How can a small helical protein grip a surface that mixes greasy side chains with charges and exposed backbone? This site on 6-phosphogluconolactonase from an Acidobacteriota bacterium poses that problem, with valine and methionine lying among glutamates, arginines and a lysine.

Target sequence (possibly one domain of the protein): MSVPWHRYADPRQAAEATAKHILSLIEEAMASSAQATLAVSGGSSPRAMFEFFAKTQFPWERVELFWVDERAVAPTDPQSNYKLANDTWLEPGSFPRRNIHRIAAELPPGTAAVMYAEEIRAYFKLADGEMPRFDVIHRGMGPDCHTASLFPGEPLLDDREGLAAAVWVEKMNQWRITLLPGVLLAARNTVMLVTGGDKARPVHDALLGPYDVKRCPAQIGSRDGQPVTWFLDAAAAAEMDRC

Starting design, a 94-residue minibinder: MSEEDELFEELEKEAKVAKKAREFVAEYLEEFLSEEDYEKQMKLIKEIIKKFVEKYGEEFDEHDFKRFALRAIKDLSAELVAKYEESERRRRRR

Structure prediction before any mutation:
Amino acid sequence: MSVPWHRYADPRQAAEATAKHILSLIEEAMASSAQATLAVSGGSSPRAMFEFFAKTQFPWERVELFWVDERAVAPTDPQSNYKLANDTWLEPGSFPRRNIHRIAAELPPGTAAVMYAEEIRAYFKLADGEMPRFDVIHRGMGPDCHTASLFPGEPLLDDREGLAAAVWVEKMNQWRITLLPGVLLAARNTVMLVTGGDKARPVHDALLGPYDVKRCPAQIGSRDGQPVTWFLDAAAAAEMDRC
Amino acid sequence: MSEEDELFEELEKEAKVAKKAREFVAEYLEEFLSEEDYEKQMKLIKEIIKKFVEKYGEEFDEHDFKRFALRAIKDLSAELVAKYEESERRRRRR
């Protein structure tokens, strides 16, 4: 069993280690390409990662930034994944505005999803049926093993051909726009950042349990034979030592 | 010509196309945003992009034009949302 994973003393240390790893992967991508592509998730776990990016002198002009998912709210709304990254990283770190590919989640959700998919197709210059290959996709995982806005049992988990979709998230009573499984699977590198004790059991199940993405969507692109690394705090890793 | 001059020239060329895309898209934005039917709204997006590519397509490849047009739609839509939110704050103060 050889999925790479690392344990850190607390959430901030896990997030900063994640940031360093992402930057090293981006540097590798930039060795053979003028631009590197990064997609990020939101939530409380990546805040310290974004703060780390904001303090890092890095050739951000060579980084094209996308999102894994977004809440169907205005980009100024406190719930926006874009707003989190903007306030903690993009504005204070002077990230180039032309390299930001935010989801237009203030539009009707279906429209936002199709526009985002078309923006991705245009940026990557995709042929029909071709998947975009992000250099790095950063993701988290919920206590129910969801990732992006892909939840257990949802029909979208079977969509290997689409790039993005609108989804009604029953638990949250809100629309979201999410990248789809084909995009997550195609990533050149996947970086999982998961913190908190409510994640201990689902982390154990995601890494060591049976492969079943209908039950654990976080397994998409993140298991054996996939280009992935997991970054955990001590609380999230608490069950990894159990036989 | 130096590598620095070439980069500067490319950035100016992209800025010019982005400005053209914004001006072009602005002519259709009211129609696009007033459309409530998802399928019709998406058809309008496709038509806007097609017309933009037809008008300026000899200067840039088709994917770059699509990207600039989609960005223009997104940016102008965001500006309208921001103006609405500012207007709502003023109304609530009254």

All structures and outcomes here are computed predictions, untested by experiment.

Problem: Is the p.Leu7Trp plus p.Tyr38Trp variant predicted to bind worse than the starting design?

Solution: No, better, and it becomes the running best. Binder position 7, in helix 1, makes no lasting target contact either way. In helix 2, Tyr38 lies against target Gly110, Thr111 and Val114, whereas Trp38 keeps only Gly110. Binder Asp64 gains a salt bridge to target Lys125, but neither substitution can be credited alone.

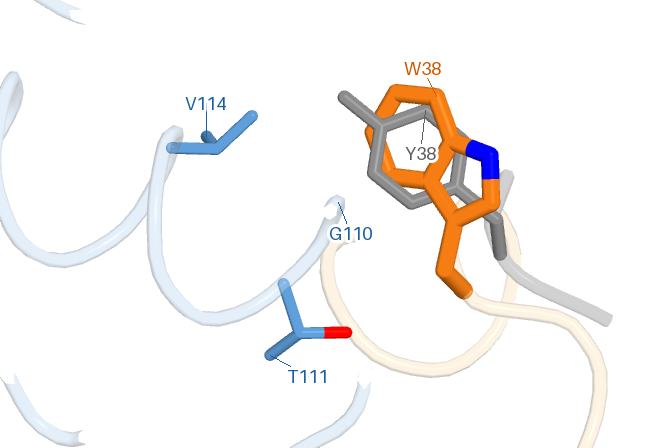
The p.Tyr38Trp substitution, old side chain gray and new orange, beside target Gly110, Thr111 and Val114 in blue. Dashes in these pictures mark polar contacts in a single prediction; some don't hold up in repeat predictions, and the text doesn't count them.

Problem: Identify the impact of p.Asp61Leu on predicted binding strength.

Solution: It decreases. Asp61, in a binder loop, pairs with target Lys125. Uncharged leucine cannot, and binder Asp64 loses its bridge too, which probably adds to the cost.

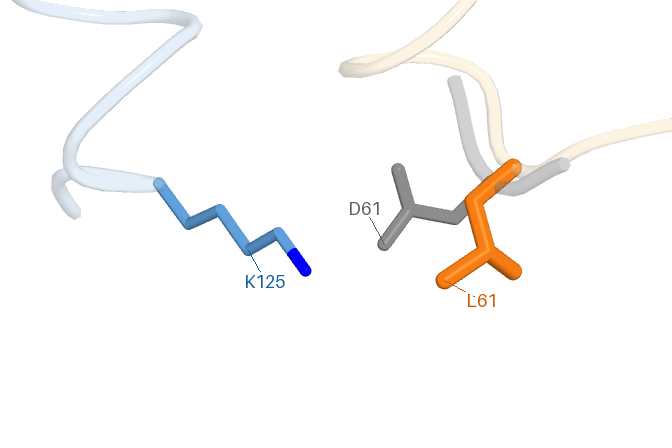
The p.Asp61Leu substitution with target Lys125.

Problem: Is the p.Arg67Lys variant expected to bind the target worse?

Solution: Yes, worse. Arg67 in binder helix 3 rests on target Tyr123, while lysine only grazes target Ala122, and both bridges to target Lys125 disappear. Arginine's broad, flat tip may suit the tyrosine in a way that charge alone does not.

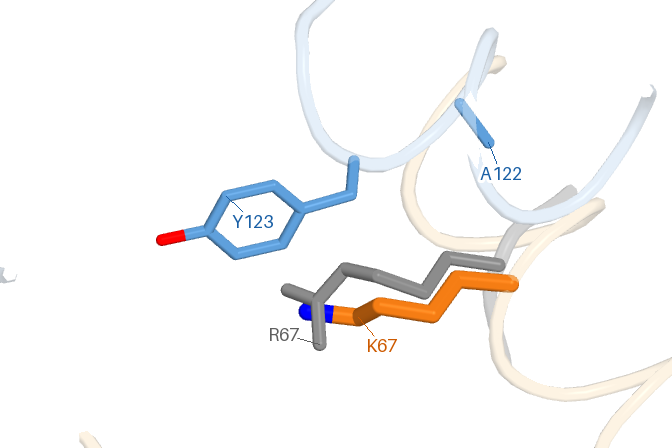
The p.Arg67Lys substitution with target Ala122 and Tyr123.

Problem: Is the p.Gln41His plus p.Asp61Glu variant predicted to bind worse than the running best?

Solution: Yes, worse. In binder helix 2, His41 keeps glutamine's hydrogen bond to target Thr111 and also touches target Pro108. Binder Glu61, though still acidic, loses target Lys125, as does binder Asp64. The longer acid may fit poorly, but the two effects cannot be separated.

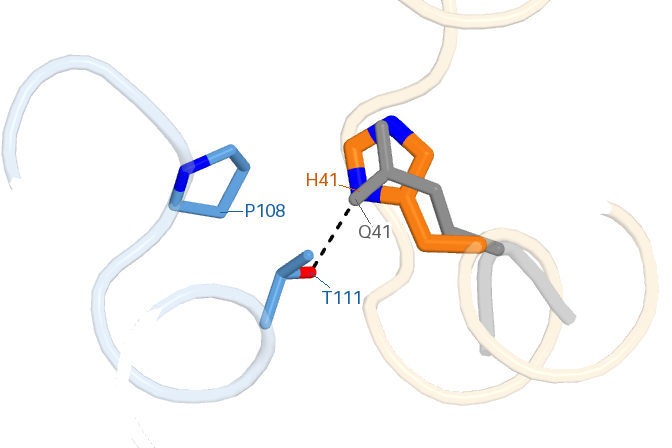
The p.Gln41His substitution with target Pro108 and Thr111.

Problem: What does p.Glu14Gln do to predicted binding strength?

Solution: It stays about the same, and the substitution is not kept. Neutralizing Glu14 in binder helix 1 removes a salt bridge to target Arg98, which therefore seems dispensable. The bridge from binder Asp64 also goes, so losing that contact is not always costly.

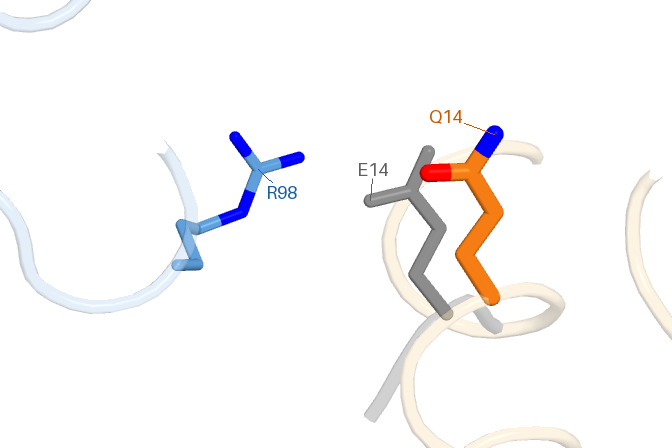
The p.Glu14Gln substitution with target Arg98.

Problem: Is the p.Lys74Met variant expected to bind the target worse?

Solution: Yes, much worse. Lys74 in binder helix 3 lies along target Arg102 and Ala104, hydrogen-bonds to the Arg102 backbone and pairs with target Glu119. Methionine preserves the packing but neither polar link, suggesting that the charged amine is what matters. Both bridges to target Lys125 also vanish.

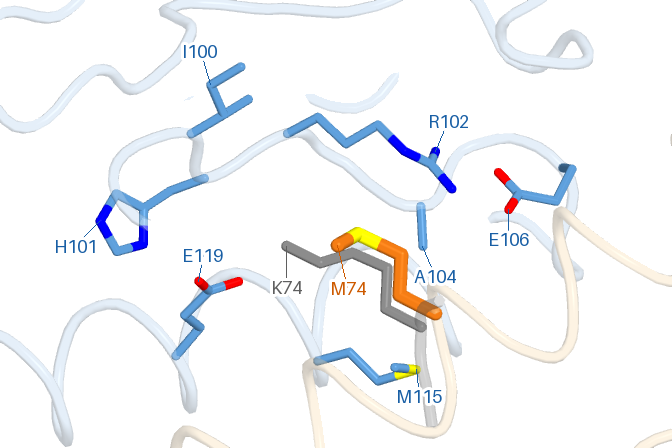
The p.Lys74Met substitution with target residues including Arg102, Ala104 and Glu119.

Problem: Is the p.Lys74Trp variant predicted to bind worse than the running best?

Solution: Yes, far worse. The model cannot place this binder with confidence, so its contacts are unknown. A bulky, uncharged ring is presumably a poor replacement for the amine that joins target Glu119 and the Arg102 backbone.

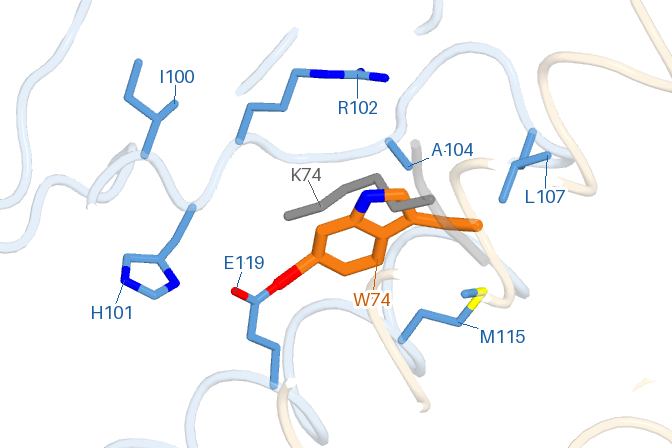
The p.Lys74Trp substitution with target residues including Arg102, Ala104 and Glu119.

Problem: Identify the impact of p.Asp64Tyr plus p.Arg71Glu on predicted binding strength.

Solution: It falls sharply. In binder helix 3, Asp64 pairs with target Lys125, and Arg71 donates hydrogen bonds to the backbone of target Arg98 and Ile100. Neither replacement holds a contact, and binder Arg67 leaves target Tyr123. Either substitution could be responsible.

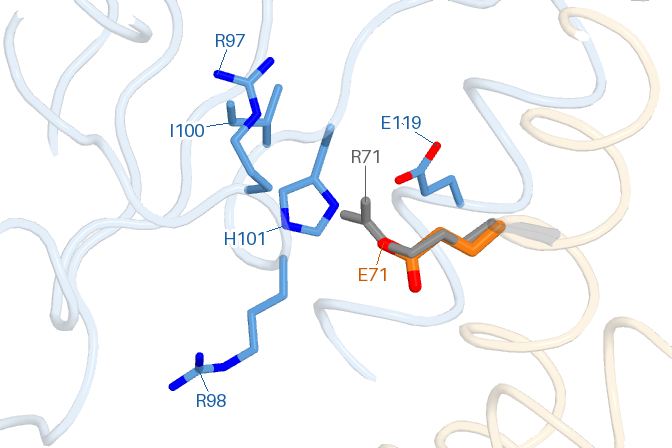
The p.Arg71Glu substitution with target residues including Arg98, Ile100 and Glu119.

Problem: Is the p.Met42Ala variant expected to bind the target worse?

Solution: No, better, and it becomes the running best. Met42 in binder helix 2 touches target Thr111 and Val114. Alanine keeps Val114, while binder Phe32 gains contact with Thr111. The smaller side chain may let the surfaces settle together more comfortably.

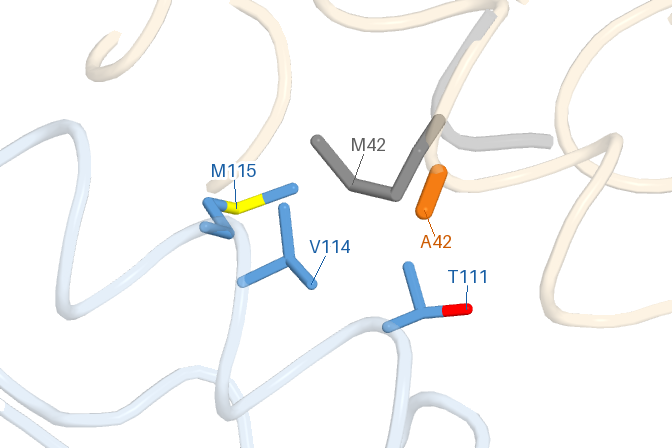
The p.Met42Ala substitution with target Thr111, Val114 and Met115.

Problem: Is the p.Ile45Phe plus p.Arg71Met variant predicted to bind worse than the running best?

Solution: Yes, much worse. In binder helix 2, Phe45 keeps isoleucine's contact with target Met115 and adds target Glu118. Binder Met71 touches target Arg98 but cannot supply arginine's hydrogen bonds to the backbone. That loss is a plausible cause, though the phenylalanine may contribute.

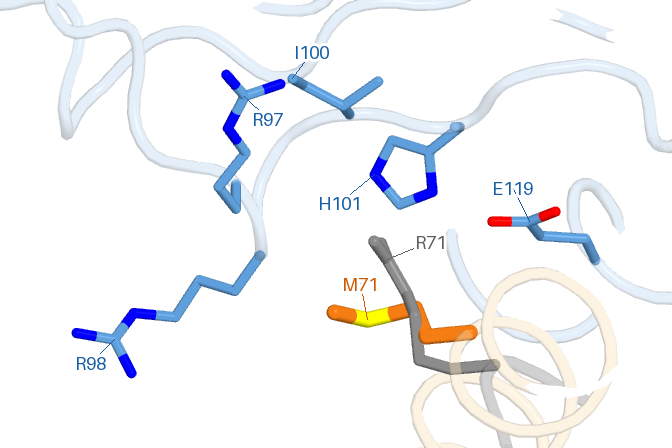
The p.Arg71Met substitution with target residues including Arg97, Arg98 and Ile100.

Problem: How does p.Gln41Ser affect predicted binding strength?

Solution: It decreases. Binder Gln41 now spans target Pro108 and Thr111, hydrogen-bonding to the latter. Serine keeps that bond but loses the proline, so it is probably too short to fill the space.

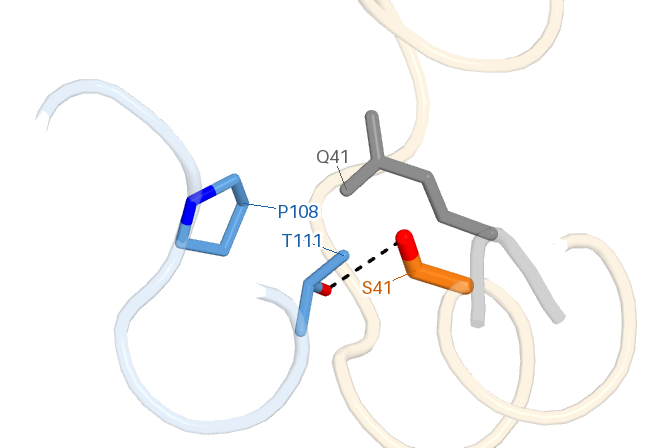
The p.Gln41Ser substitution with target Pro108 and Thr111.

Problem: Is the p.Gln41Arg variant expected to bind the target worse?

Solution: Yes, far worse. Binder Arg41 still touches target Thr111 but loses both the hydrogen bond and target Pro108. A long, charged side chain apparently cannot reproduce glutamine's fit.

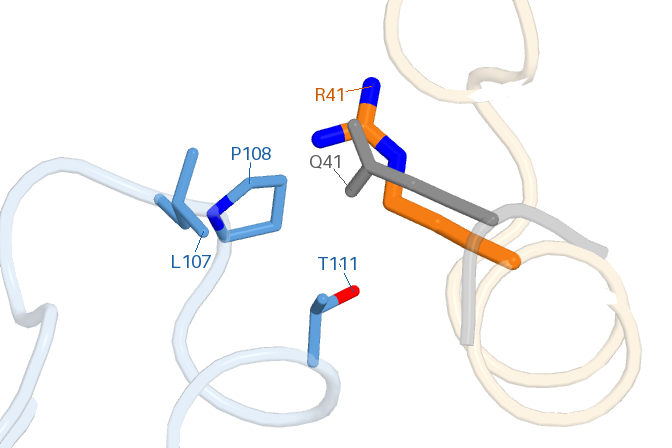
The p.Gln41Arg substitution with target Leu107, Pro108 and Thr111.

Problem: Is the p.Arg71Asp plus p.Glu85Gln variant predicted to bind worse than the running best?

Solution: Yes, by a large margin. Binder position 85, late in helix 3, has no stable contact before or after. Binder Asp71 gives up arginine's backbone hydrogen bonds and puts negative charge near target Glu119. It is the likelier culprit, although not tested alone.

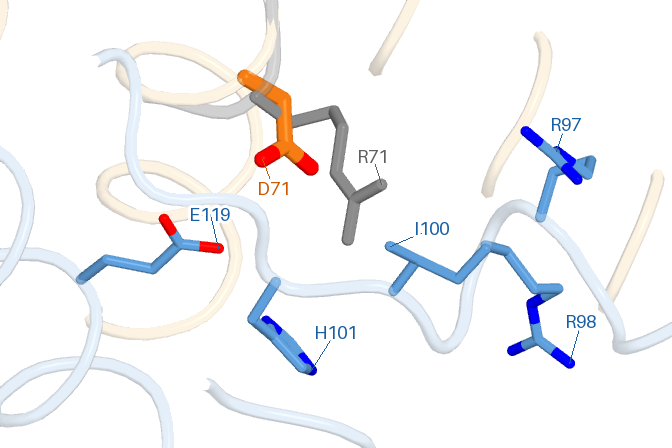
The p.Arg71Asp substitution with target residues including Arg98, Ile100 and Glu119.

Problem: Identify the impact of p.Asp64Gly on predicted binding strength.

Solution: It drops steeply. Glycine removes the binder's Asp64 bridge to target Lys125. Since that bridge disappears harmlessly with p.Glu14Gln, glycine's tendency to loosen helices may also matter.

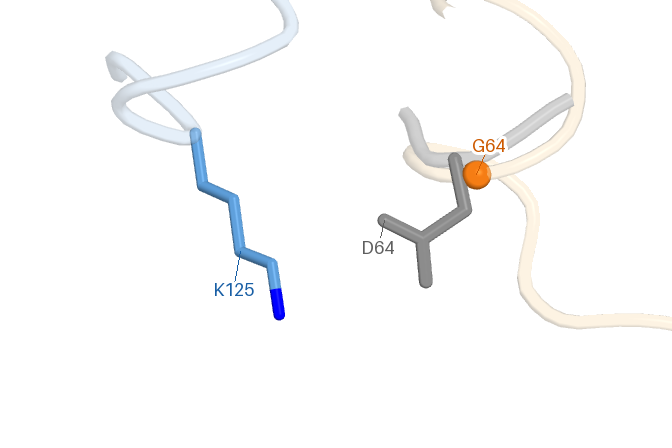
The p.Asp64Gly substitution with target Lys125.

Problem: Is the p.Ile45Met variant expected to bind the target worse?

Solution: No, better, and it becomes the running best. Binder Ile45 touches only target Met115, whereas methionine reaches target Val114 as well. Its flexible, unbranched chain seems to suit this greasy patch, even though binder Ile73 loses contact with Met115.

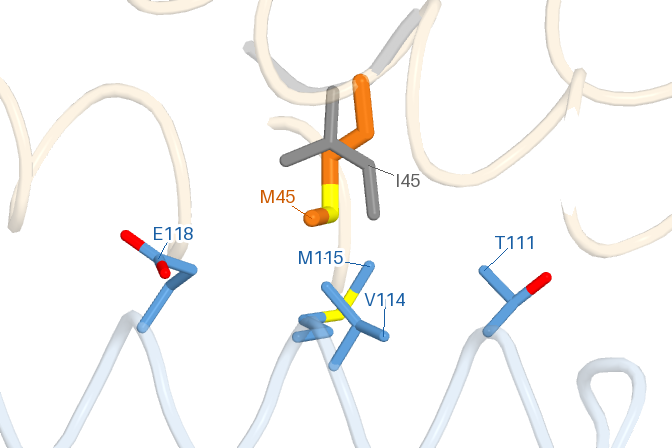
The p.Ile45Met substitution with target Thr111, Val114, Met115 and Glu118.

Problem: Is the p.Phe32Asp variant predicted to bind worse than the running best?

Solution: Yes, far worse. Phe32 in binder helix 1 rests on target Leu107 and Thr111, while aspartate holds neither. Binder Trp38 and Gln41 also lose their hydrogen bonds to Thr111, suggesting that the nonpolar ring steadies this whole corner.

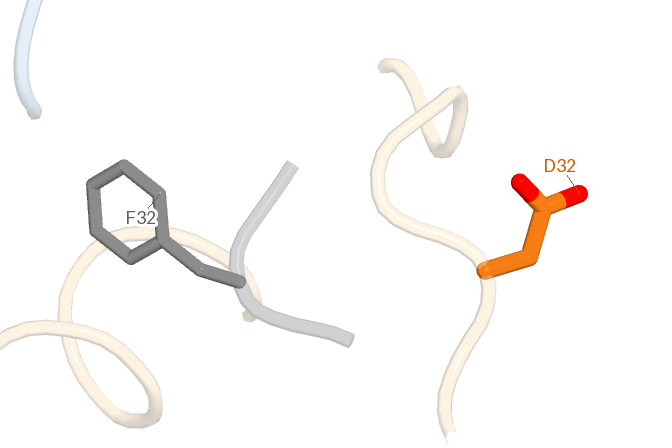
The p.Phe32Asp substitution, with the old binder overlaid on the new pose and no target residue near enough to draw.

Problem: What happens to predicted binding strength with p.Gln41Leu?

Solution: It falls greatly. Binder Leu41 cannot hydrogen-bond to target Thr111 and trades that residue and Pro108 for target Met115. Binder Phe32 and Trp38 lose packing too. Glutamine's combination of reach and neutral polarity probably helps position this region.

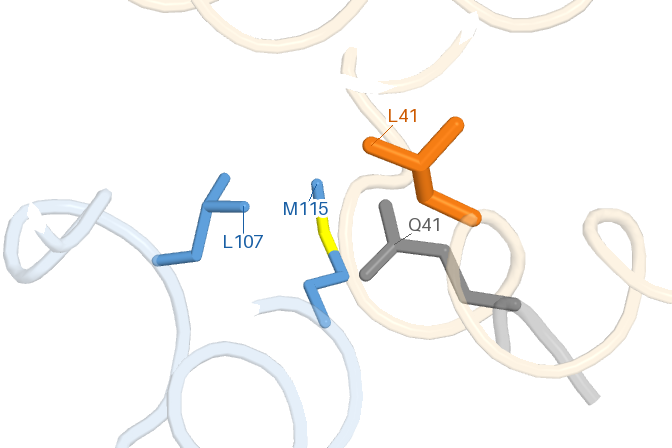
The p.Gln41Leu substitution with target Leu107 and Met115, the old binder overlaid on the new pose.

Problem: Is the p.Ala78Val variant expected to bind the target worse?

Solution: No, about equally, and it is not kept. Ala78 in binder helix 3 only skims target Arg102 and Glu106, while valine settles against target Pro75 and Glu106. Extra contact at this edge seems to add little.

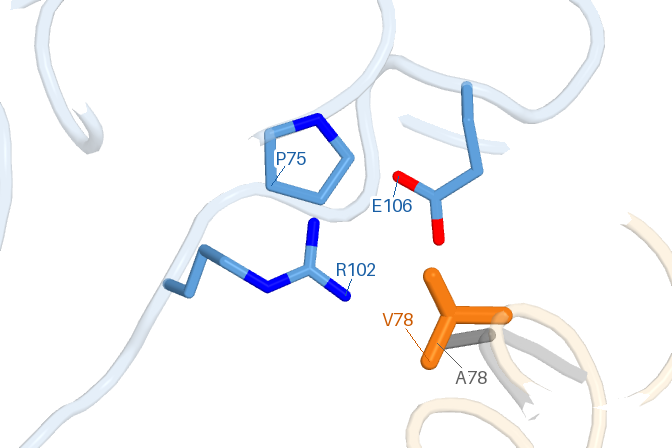
The p.Ala78Val substitution with target Pro75, Arg102 and Glu106.

The best design overall carries p.Leu7Trp, p.Tyr38Trp, p.Met42Ala and p.Ile45Met. It is predicted to bind far better than the start, with a confidently modelled interface.

Final sequence: MSEEDEWFEELEKEAKVAKKAREFVAEYLEEFLSEEDWEKQAKLMKEIIKKFVEKYGEEFDEHDFKRFALRAIKDLSAELVAKYEESERRRRRR

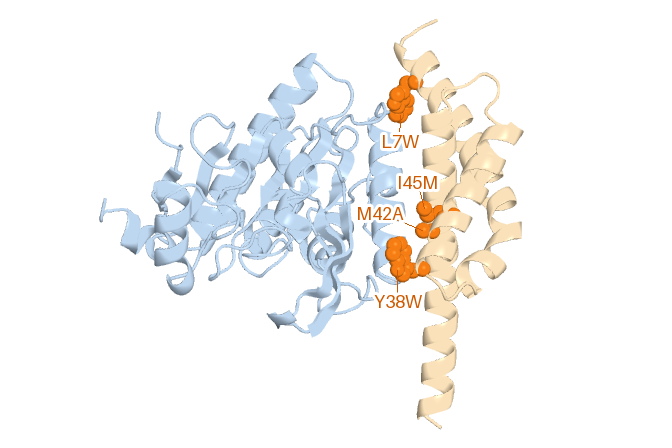
The final complex, with the target pale blue, the binder pale orange and side chains that differ from the start as orange spheres.

Along target Leu107 to Met115, the predictions favor closely fitted packing: an aromatic binder Phe32, a small Ala42 and a flexible Met45, with Gln41 touching target Pro108 and hydrogen-bonding to Thr111. Binder Trp38 lies on target Gly110, though its benefit is inseparable from that of Trp7.

Across the polar part, they favor binder Lys74 for target Glu119 and the Arg102 backbone, Arg67 against target Tyr123, and short acids at binder positions 61 and 64 for target Lys125. Binder Arg71 also appears to belong beside the backbone around target Arg98, although it is only ever replaced alongside another residue. Binder positions 14 and 78 seem more forgiving.

The predictions argue against an acid at binder position 32 or 71, nonpolar replacements at 61 or 74, glycine at 64, and a shorter, charged or greasy residue at 41. Even a swap that keeps the charge, such as lysine for binder Arg67, can weaken predicted binding.